Q: The target is a bacterial NTF2 fold domain-containing protein: MSYIAKITESIHYEVYKEYEAVLLKIKSSERIVIIGDFYGDVEKVIISPKEEYCIMAGCGVIVYYLKEPFAPYDYKKKTGQWKEWYRTGDIWIESVMLDRNNHLVVKMENGNISKIKLI

The starting binder is a nanobody, numbered sequentially along its chain: QVQLVESGGGLVQPGGSLRLSCAASGFTVSNAFMYWVRQAPGKGPEWLSHMGVNGDKTKYTDSVKGRFTISRDNAKNTLYLQMNSLKPDDTAVYYCVALPVGYTLRKYWGQGTQVTVSS

A model of the two together, with the target as the first chain:
Amino acid sequence: MSYIAKITESIHYEVYKEYEAVLLKIKSSERIVIIGDFYGDVEKVIISPKEEYCIMAGCGVIVYYLKEPFAPYDYKKKTGQWKEWYRTGDIWIESVMLDRNNHLVVKMENGNISKIKLI
Amino acid sequence: QVQLVESGGGLVQPGGSLRLSCAASGFTVSNAFMYWVRQAPGKGPEWLSHMGVNGDKTKYTDSVKGRFTISRDNAKNTLYLQMNSLKPDDTAVYYCVALPVGYTLRKYWGQGTQVTVSS
């Protein structure tokens, strides 16, 4: 596919995939920000129901918080704009589920299950 | 105004090498997803290689992996494709393509440069 692909959409945001990169469009300003970059394809993307964060899963997990300044994702930097887990050791995420309490349930390919509080 | 101008194409014998250049203006190559795409006569476009923002991640399609190398020179705002071990099947028009990060989901295309691999 030679065109950028929309993965999901919410009231104020659109999320697109371009190869291993994940892009966020902020509808009100038309601003487009890189919010994730994976080894291999991103497998699952979830915008939280209250639009507080965006979960991305593939080889590891990135959670990008949907608030200013919308700093562009850079794997070489640490910031409060995103958090990430399981980004080393070639850990593939089998599935993710967001519960009603802003906890992310992560099932890894090796069968391990983890629960992460996101806010 | 975004512009991309390819150069360096030509006629080369099988087994030979060429280096393609793409001079960019209107954006910085280090702040864009950059691509090489080729189109052979009667075929659809084939996306050969890309380089992500920051330039640390490069990917190649299987047909050119190991033979072609994407690179950039930020000081010259120029993208390159080094093509080695060229085969007749590599005959095509080669296009530089860019997705500048910021306010667009549109990819910009150069006019292309012809590469012909023939005895």

A: All structures and binding changes discussed here are computed predictions, unconfirmed by measurement.

Q: The first candidate carries Asn54Ile, Gly55Asp and Lys59Asp in the binder's CDR2 loop and Thr104Pro in CDR3. Gly55 has no steady contact, and the other three only graze the target. What is the expected effect on binding?

A: It is expected to enhance binding greatly, so this becomes the template for further mutations. Ile54 rests against target Ile34, Asp37, Tyr73 and Tyr75, while the other new residues make little or no contact. Binder Gly102 and Tyr103 gain backbone hydrogen bonds to target Arg31 and Ile32, respectively, though binder Asp56 loses a salt bridge. Better packing and backbone pairing may explain the gain, but no mutation can be credited alone.

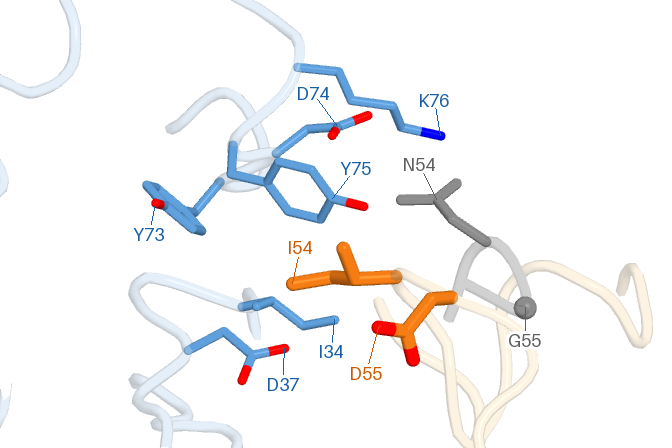
Asn54Ile and Gly55Asp, with old side chains gray, new ones orange, and target residues including Ile34, Asp37 and Tyr75 blue. Throughout, dashed lines are the polar contacts of just the one model drawn; a bond that most other predictions lack is treated as absent in the text.

Q: Next come Phe33Asp, Leu99Tyr, Gly102Asp and Leu105Trp. Phe33 covers target Glu18, Ala21, Leu23 and Ile34, both leucines meet target Ile4 and Ile32, and Gly102 bonds through its backbone. True or false: this candidate would outperform the template.

A: False, it is predicted to fall far behind. No reliable binding pose emerges. Added charge and bulk may disrupt a largely nonpolar patch.

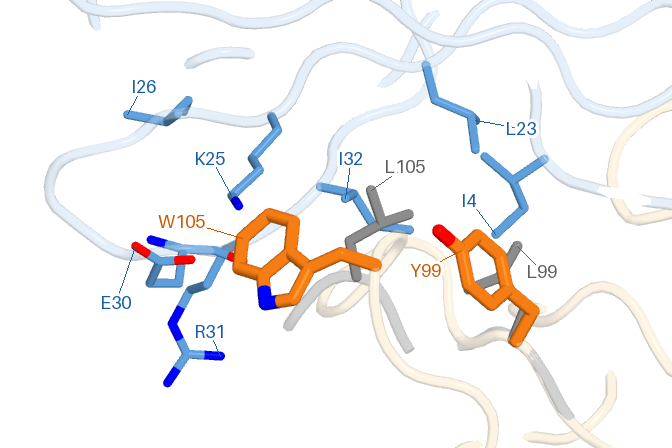
Leu105Trp and Leu99Tyr overlaid on the template's pose, near target Ile4, Leu23 and Ile32.

Q: What are Ile54Leu, Val101Ile, Pro104Thr and Lys107Tyr likely to do? Ile54 holds the patch around target Tyr73, Val101 meets target Ile34, Pro104 makes scant contact, and Lys107 forms a salt bridge with target Glu18.

A: Likely diminish binding sharply. Tyr107 hydrogen-bonds to target Ser2 and Tyr3 but gives up the salt bridge. Leu54 trades target Tyr75 for Asp74, Ile101 leaves target Ile34, and binder Leu99 loses contacts too. Looser CDR3 packing could be responsible.

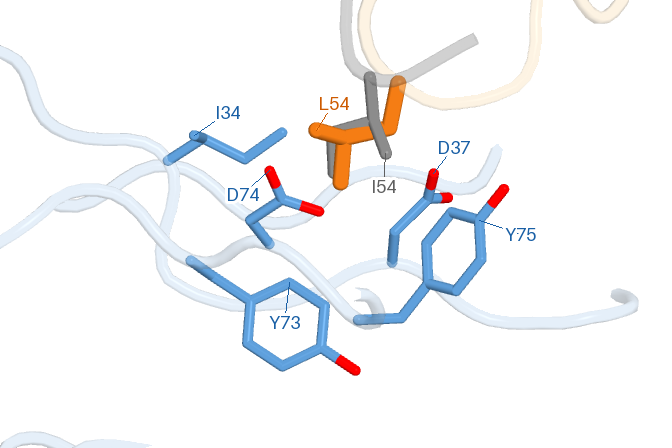
Ile54Leu beside target Ile34, Asp37, Tyr73, Asp74 and Tyr75.

Q: Take Gly102Asp alone, where the glycine backbone hydrogen-bonds to target Arg31 and Ile32. Is it an upgrade or a downgrade?

A: A large predicted downgrade, with no dependable pose. Pairing with the target strand brings the backbones close together, and probably relies on glycine's small size or flexibility.

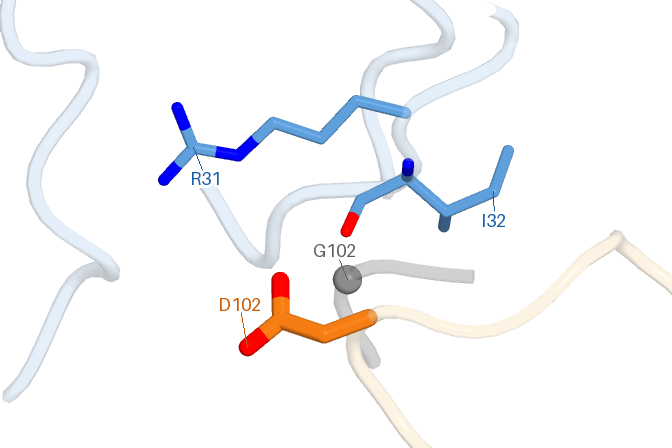
Gly102Asp beside target Arg31 and Ile32.

Q: What effect is expected from Ile54Val with Pro104Phe? Ile54 contacts target Ile34, Asp37, Tyr73 and Tyr75, while Pro104 brushes target Glu30 and Arg31.

A: Binding is expected to drop steeply, and the complex is uncertain. Valine may fill its patch less well, or removing proline may loosen CDR3.

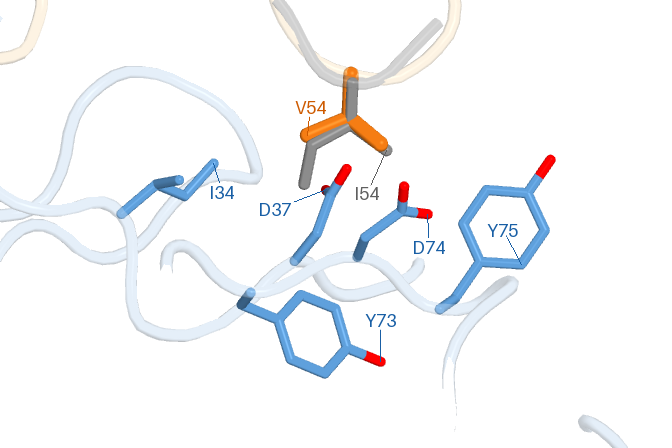
Ile54Val among target Ile34, Asp37, Tyr73 and Tyr75.

Q: Phe33Met replaces the CDR1 ring lying against target Glu18, Ala21, Leu23 and Ile34. True or false: it would beat the template.

A: False, its computed binding is far worse, with no convincing pose. Methionine is also hydrophobic, so the flat, rigid shape of the ring seems to matter.

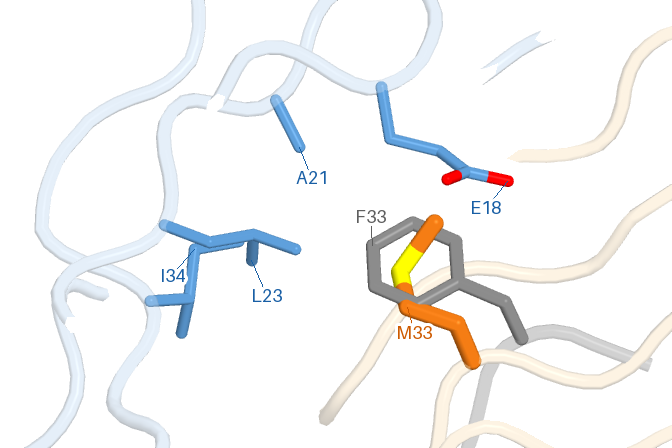
Phe33Met with target Glu18, Ala21, Leu23 and Ile34.

Q: What are Phe33Lys and Tyr103Trp likely to do? Phe33 occupies that same patch, and Tyr103 pairs its backbone with that of target Ile32.

A: Likely weaken binding greatly. The binder cannot be placed reliably. Burying lysine's charge against target Leu23 and Ile34 is plausibly costly, though the tryptophan may contribute.

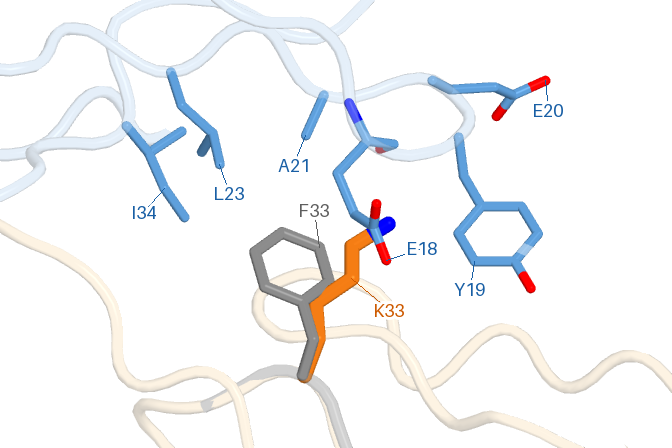
Phe33Lys overlaid on the template's pose, near target Glu18, Ala21, Leu23 and Ile34.

Q: Is Tyr103Trp by itself, at that backbone link to target Ile32, an upgrade or a downgrade?

A: A predicted downgrade, though smaller than with Phe33Lys included. The backbone hydrogen bond survives, so the contacts do not explain the loss.

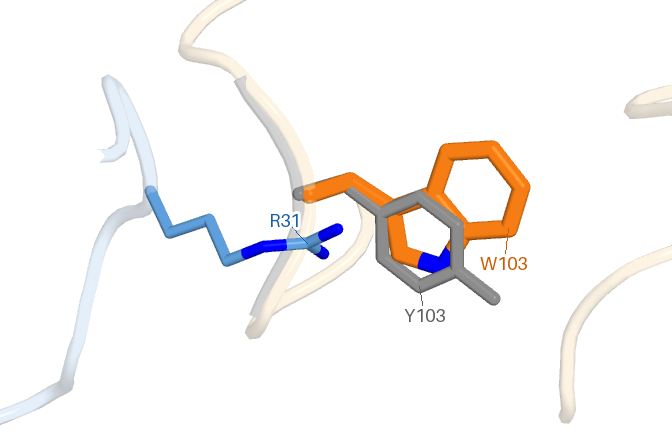
Tyr103Trp beside target Arg31.

Q: Tyr35His changes a CDR1 residue that leans on target Glu18 and hydrogen-bonds to it. What is the expected effect?

A: Much weaker binding is expected, and no clear pose forms. Histidine can donate a hydrogen bond, but may be too short to reach this carboxylate.

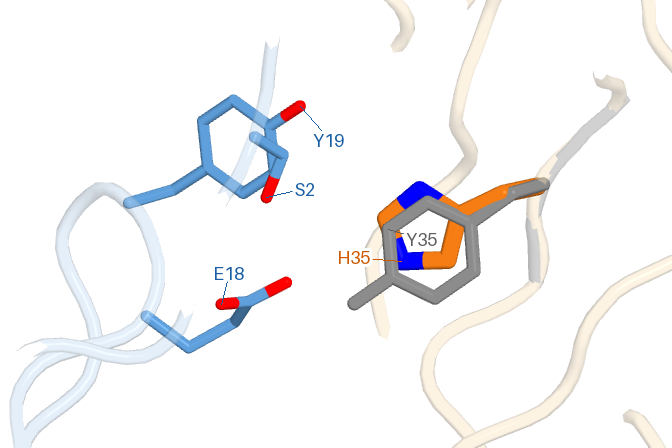
Tyr35His overlaid on the template's pose, near target Ser2, Glu18 and Tyr19.

Q: Now consider Phe33Trp, His50Met, Tyr103Gln and Leu105Ile. Phe33 covers the patch around target Leu23, His50 meets target Tyr19, and Tyr103 and Leu105 both engage target Ile32. True or false: this candidate would bind better.

A: False, it is predicted to bind far worse, with no trustworthy pose. Tryptophan may be too large and isoleucine wrongly branched, but the four effects cannot be separated.

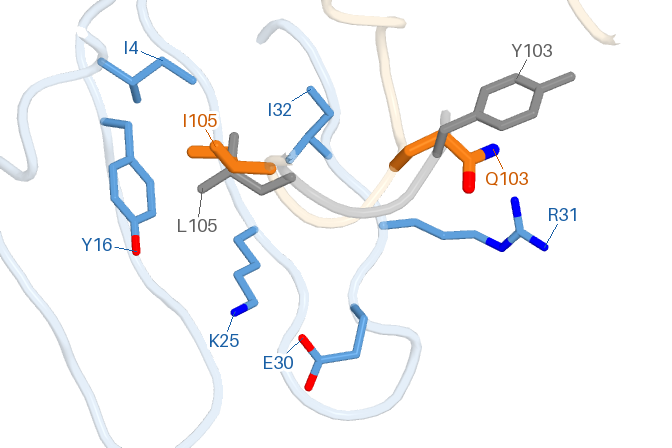
Leu105Ile and Tyr103Gln overlaid on the template's pose, near target Ile4, Tyr16, Arg31 and Ile32.

Q: What are Tyr103Phe and Leu105Phe likely to do? Tyr103 bonds to the target backbone, and Leu105 nestles among target Ile4, Tyr16 and Ile32.

A: Likely reduce binding severely. The pose is unresolved. A rigid ring may not fit where leucine does, although loss of the tyrosine hydroxyl could also count.

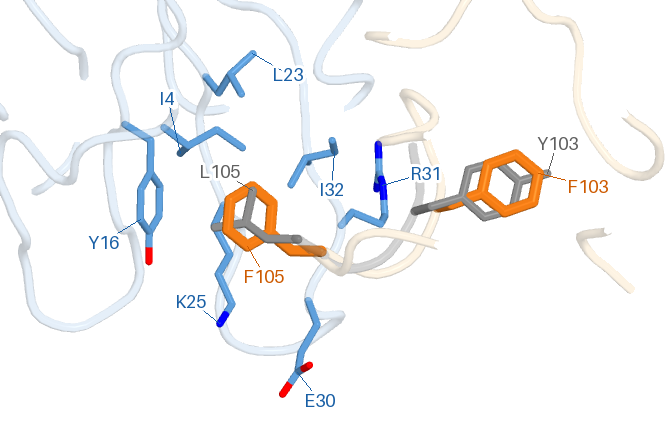
Leu105Phe and Tyr103Phe near target Ile4, Tyr16, Arg31 and Ile32.

Q: Gly102Val with Leu105Gln alters the glycine bonded to target Arg31 and Ile32, plus that same leucine. Upgrade or downgrade?

A: A major downgrade in the predictions, without a settled pose. Valine may hinder backbone pairing, while glutamine puts a polar amide into a hydrophobic site.

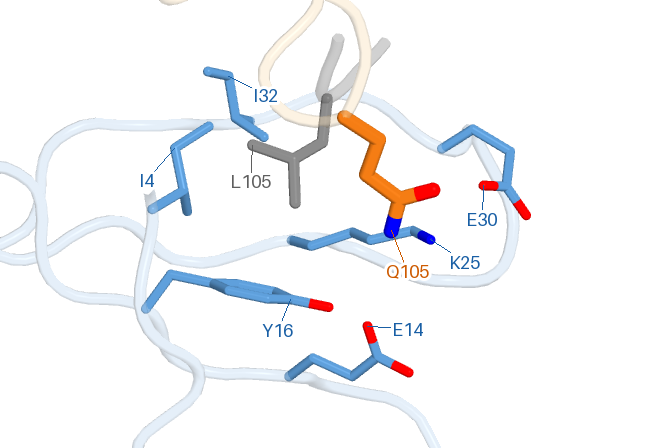
Leu105Gln overlaid on the template's pose, near target Ile4, Tyr16 and Ile32.

Q: What should be expected of Val101Ile with Leu105Arg? Val101 touches target Ile34, and Leu105 touches target Ile4, Tyr16 and Ile32.

A: A large loss of binding is expected, and the placement is unreliable. Arginine probably suits those nonpolar neighbors poorly, and isoleucine may add crowding.

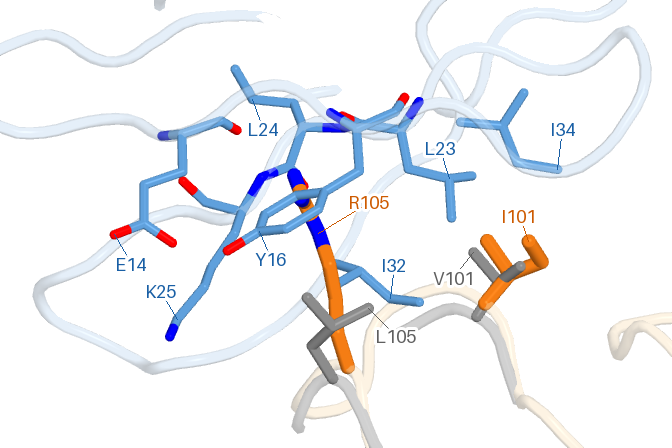
Leu105Arg and Val101Ile overlaid on the template's pose, near target Tyr16, Lys25, Ile32 and Ile34.

Q: Next are Val29Ile and Lys107Phe. Val29 in CDR1 has no steady contact, while Lys107 touches target Ile4 and pairs with the charge of target Glu18. True or false: this candidate would outperform the template.

A: True, it is predicted to bind better, and it becomes the template. Ile29 still has no steady contact, and Phe107 keeps target Ile4 without the salt bridge. Binder His50 gains a hydrogen bond to target Glu18, and binder Tyr35 and Trp47 reach target Tyr3. A nonpolar ring may suit target Ile4 better, but neither mutation is tested alone.

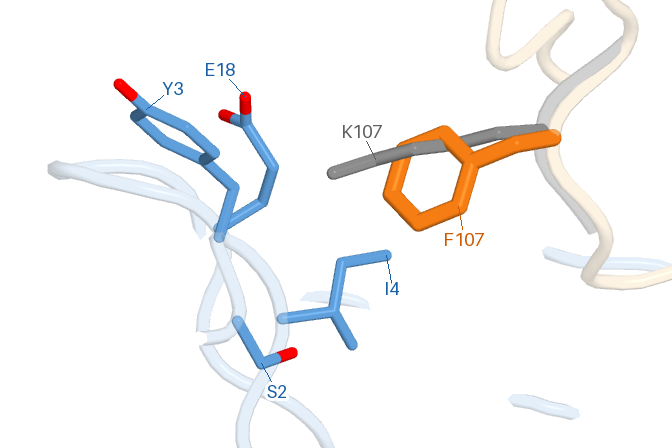
Lys107Phe with target Ser2, Tyr3, Ile4 and Glu18.

Q: What is His50Met alone likely to do? This CDR2 histidine now lies against target Glu18 and Tyr19, hydrogen-bonding to the former.

A: Likely enhance binding, and the template now takes it on. Met50 loses the hydrogen bond but contacts target Met1 and Tyr19, while binder Tyr35 settles against target Glu18 and binder Lys57 against target Tyr19. Flexible nonpolar packing seems worth more here than that bond. Its earlier failure in a group may reflect the accompanying mutations or the different template.

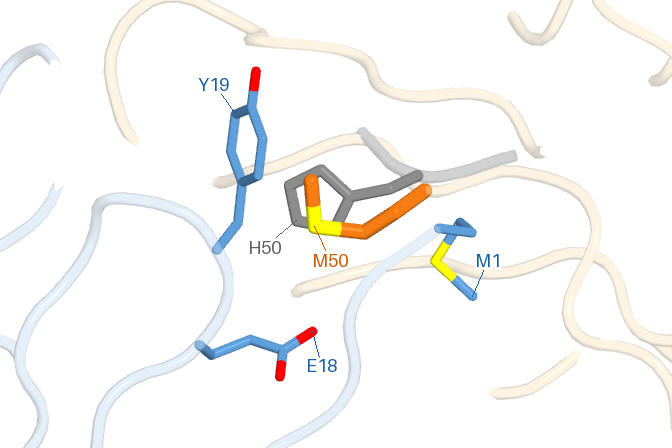
His50Met with target Met1, Glu18 and Tyr19.

Q: Gly102Arg and Tyr103Gly replace both residues paired with the backbone of target Ile32. Is that an upgrade or a downgrade?

A: A steep predicted downgrade, with no credible pose. Arginine may obstruct the pairing, and a glycine one position along apparently cannot compensate.

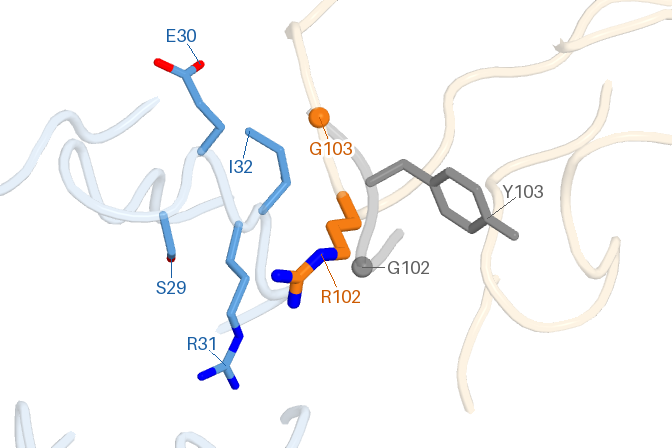
Gly102Arg and Tyr103Gly near target Ser29, Glu30, Arg31 and Ile32.

Q: What is the expected effect of Pro100Phe, at a CDR3 proline that only skims target Ile32?

A: It is expected to diminish binding greatly, leaving the pose in doubt. So light a contact does not explain this, but proline may hold the loop in shape.

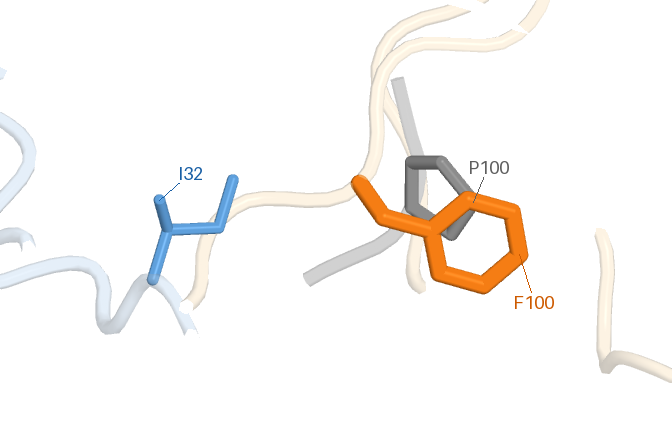
Pro100Phe overlaid on the template's pose, beside target Ile32.

Q: Gly102Ser adds a side chain where the backbone bonds to target Arg31 and Ile32. True or false: it would improve on the template.

A: False, modelled binding is far weaker. Ser102 loses both hydrogen bonds and merely brushes target Ile32, and nearby packing rearranges. Every replacement tried here fares badly, suggesting that even a small side chain spoils the pairing.

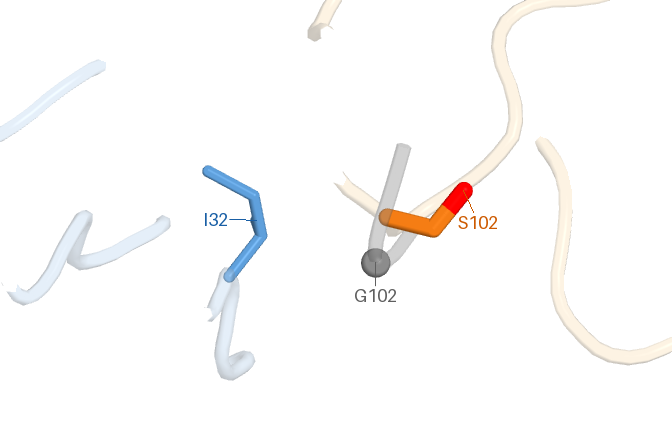
Gly102Ser beside target Ile32, with the template overlaid on the new pose.

Q: What is Val53Tyr likely to do, where the CDR2 valine sits against target Ile34?

A: Likely diminish binding. Tyr53 keeps that contact and binder Ile54 gains it, but binder Phe33 and Val101 lose it. The larger ring may displace useful neighbors.

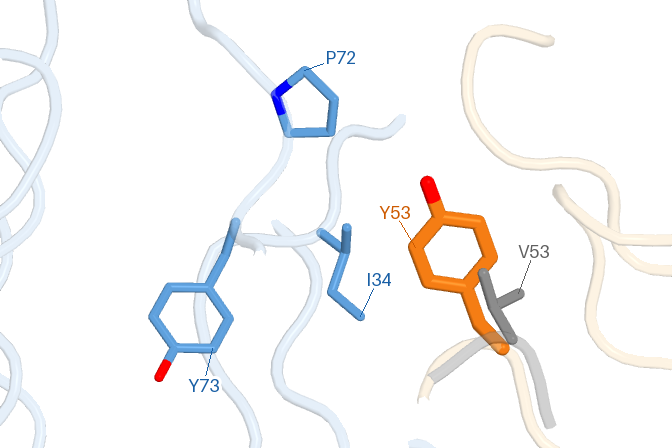
Val53Tyr near target Ile34, Pro72 and Tyr73.

Q: Which design is best overall?

A: The template carrying Val29Ile, His50Met, Asn54Ile, Gly55Asp, Lys59Asp, Thr104Pro and Lys107Phe, which has a confidently modelled interface and is predicted to bind far better than the start: QVQLVESGGGLVQPGGSLRLSCAASGFTISNAFMYWVRQAPGKGPEWLSMMGVIDDKTDYTDSVKGRFTISRDNAKNTLYLQMNSLKPDDTAVYYCVALPVGYPLRFYWGQGTQVTVSS

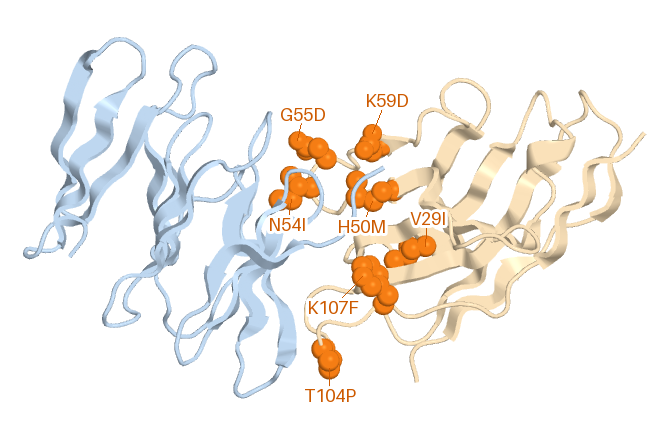
The whole final complex, with the target pale blue, the binder pale orange and side chains that differ from the start as orange spheres.

Q: What does this target want from a binder?

A: The predictions favor a CDR3 that pairs with the target backbone at Ile32 through binder Gly102 and Tyr103, flanked by fitted hydrophobic side chains: Leu99, Val101 and Leu105, the last against target Ile4, Tyr16 and Ile32. In CDR1, they favor the Phe33 ring over target Ala21, Leu23 and Ile34, and Tyr35 hydrogen-bonding to target Glu18.

Around that core, they favor binder Met50 against target Met1 and Tyr19. Nonpolar Ile54 by target Tyr75 and Phe107 by target Ile4 also fit, though each arrives with other mutations. Binder Lys57 adds salt bridges to target Glu20 and Asp37.

On the binder, the predictions argue against a side chain at 102, replacing Phe33 or Pro100, shortening Tyr35, and enlarging 53 or 103. Leu105 also looks best left alone, although it is only ever changed in combination.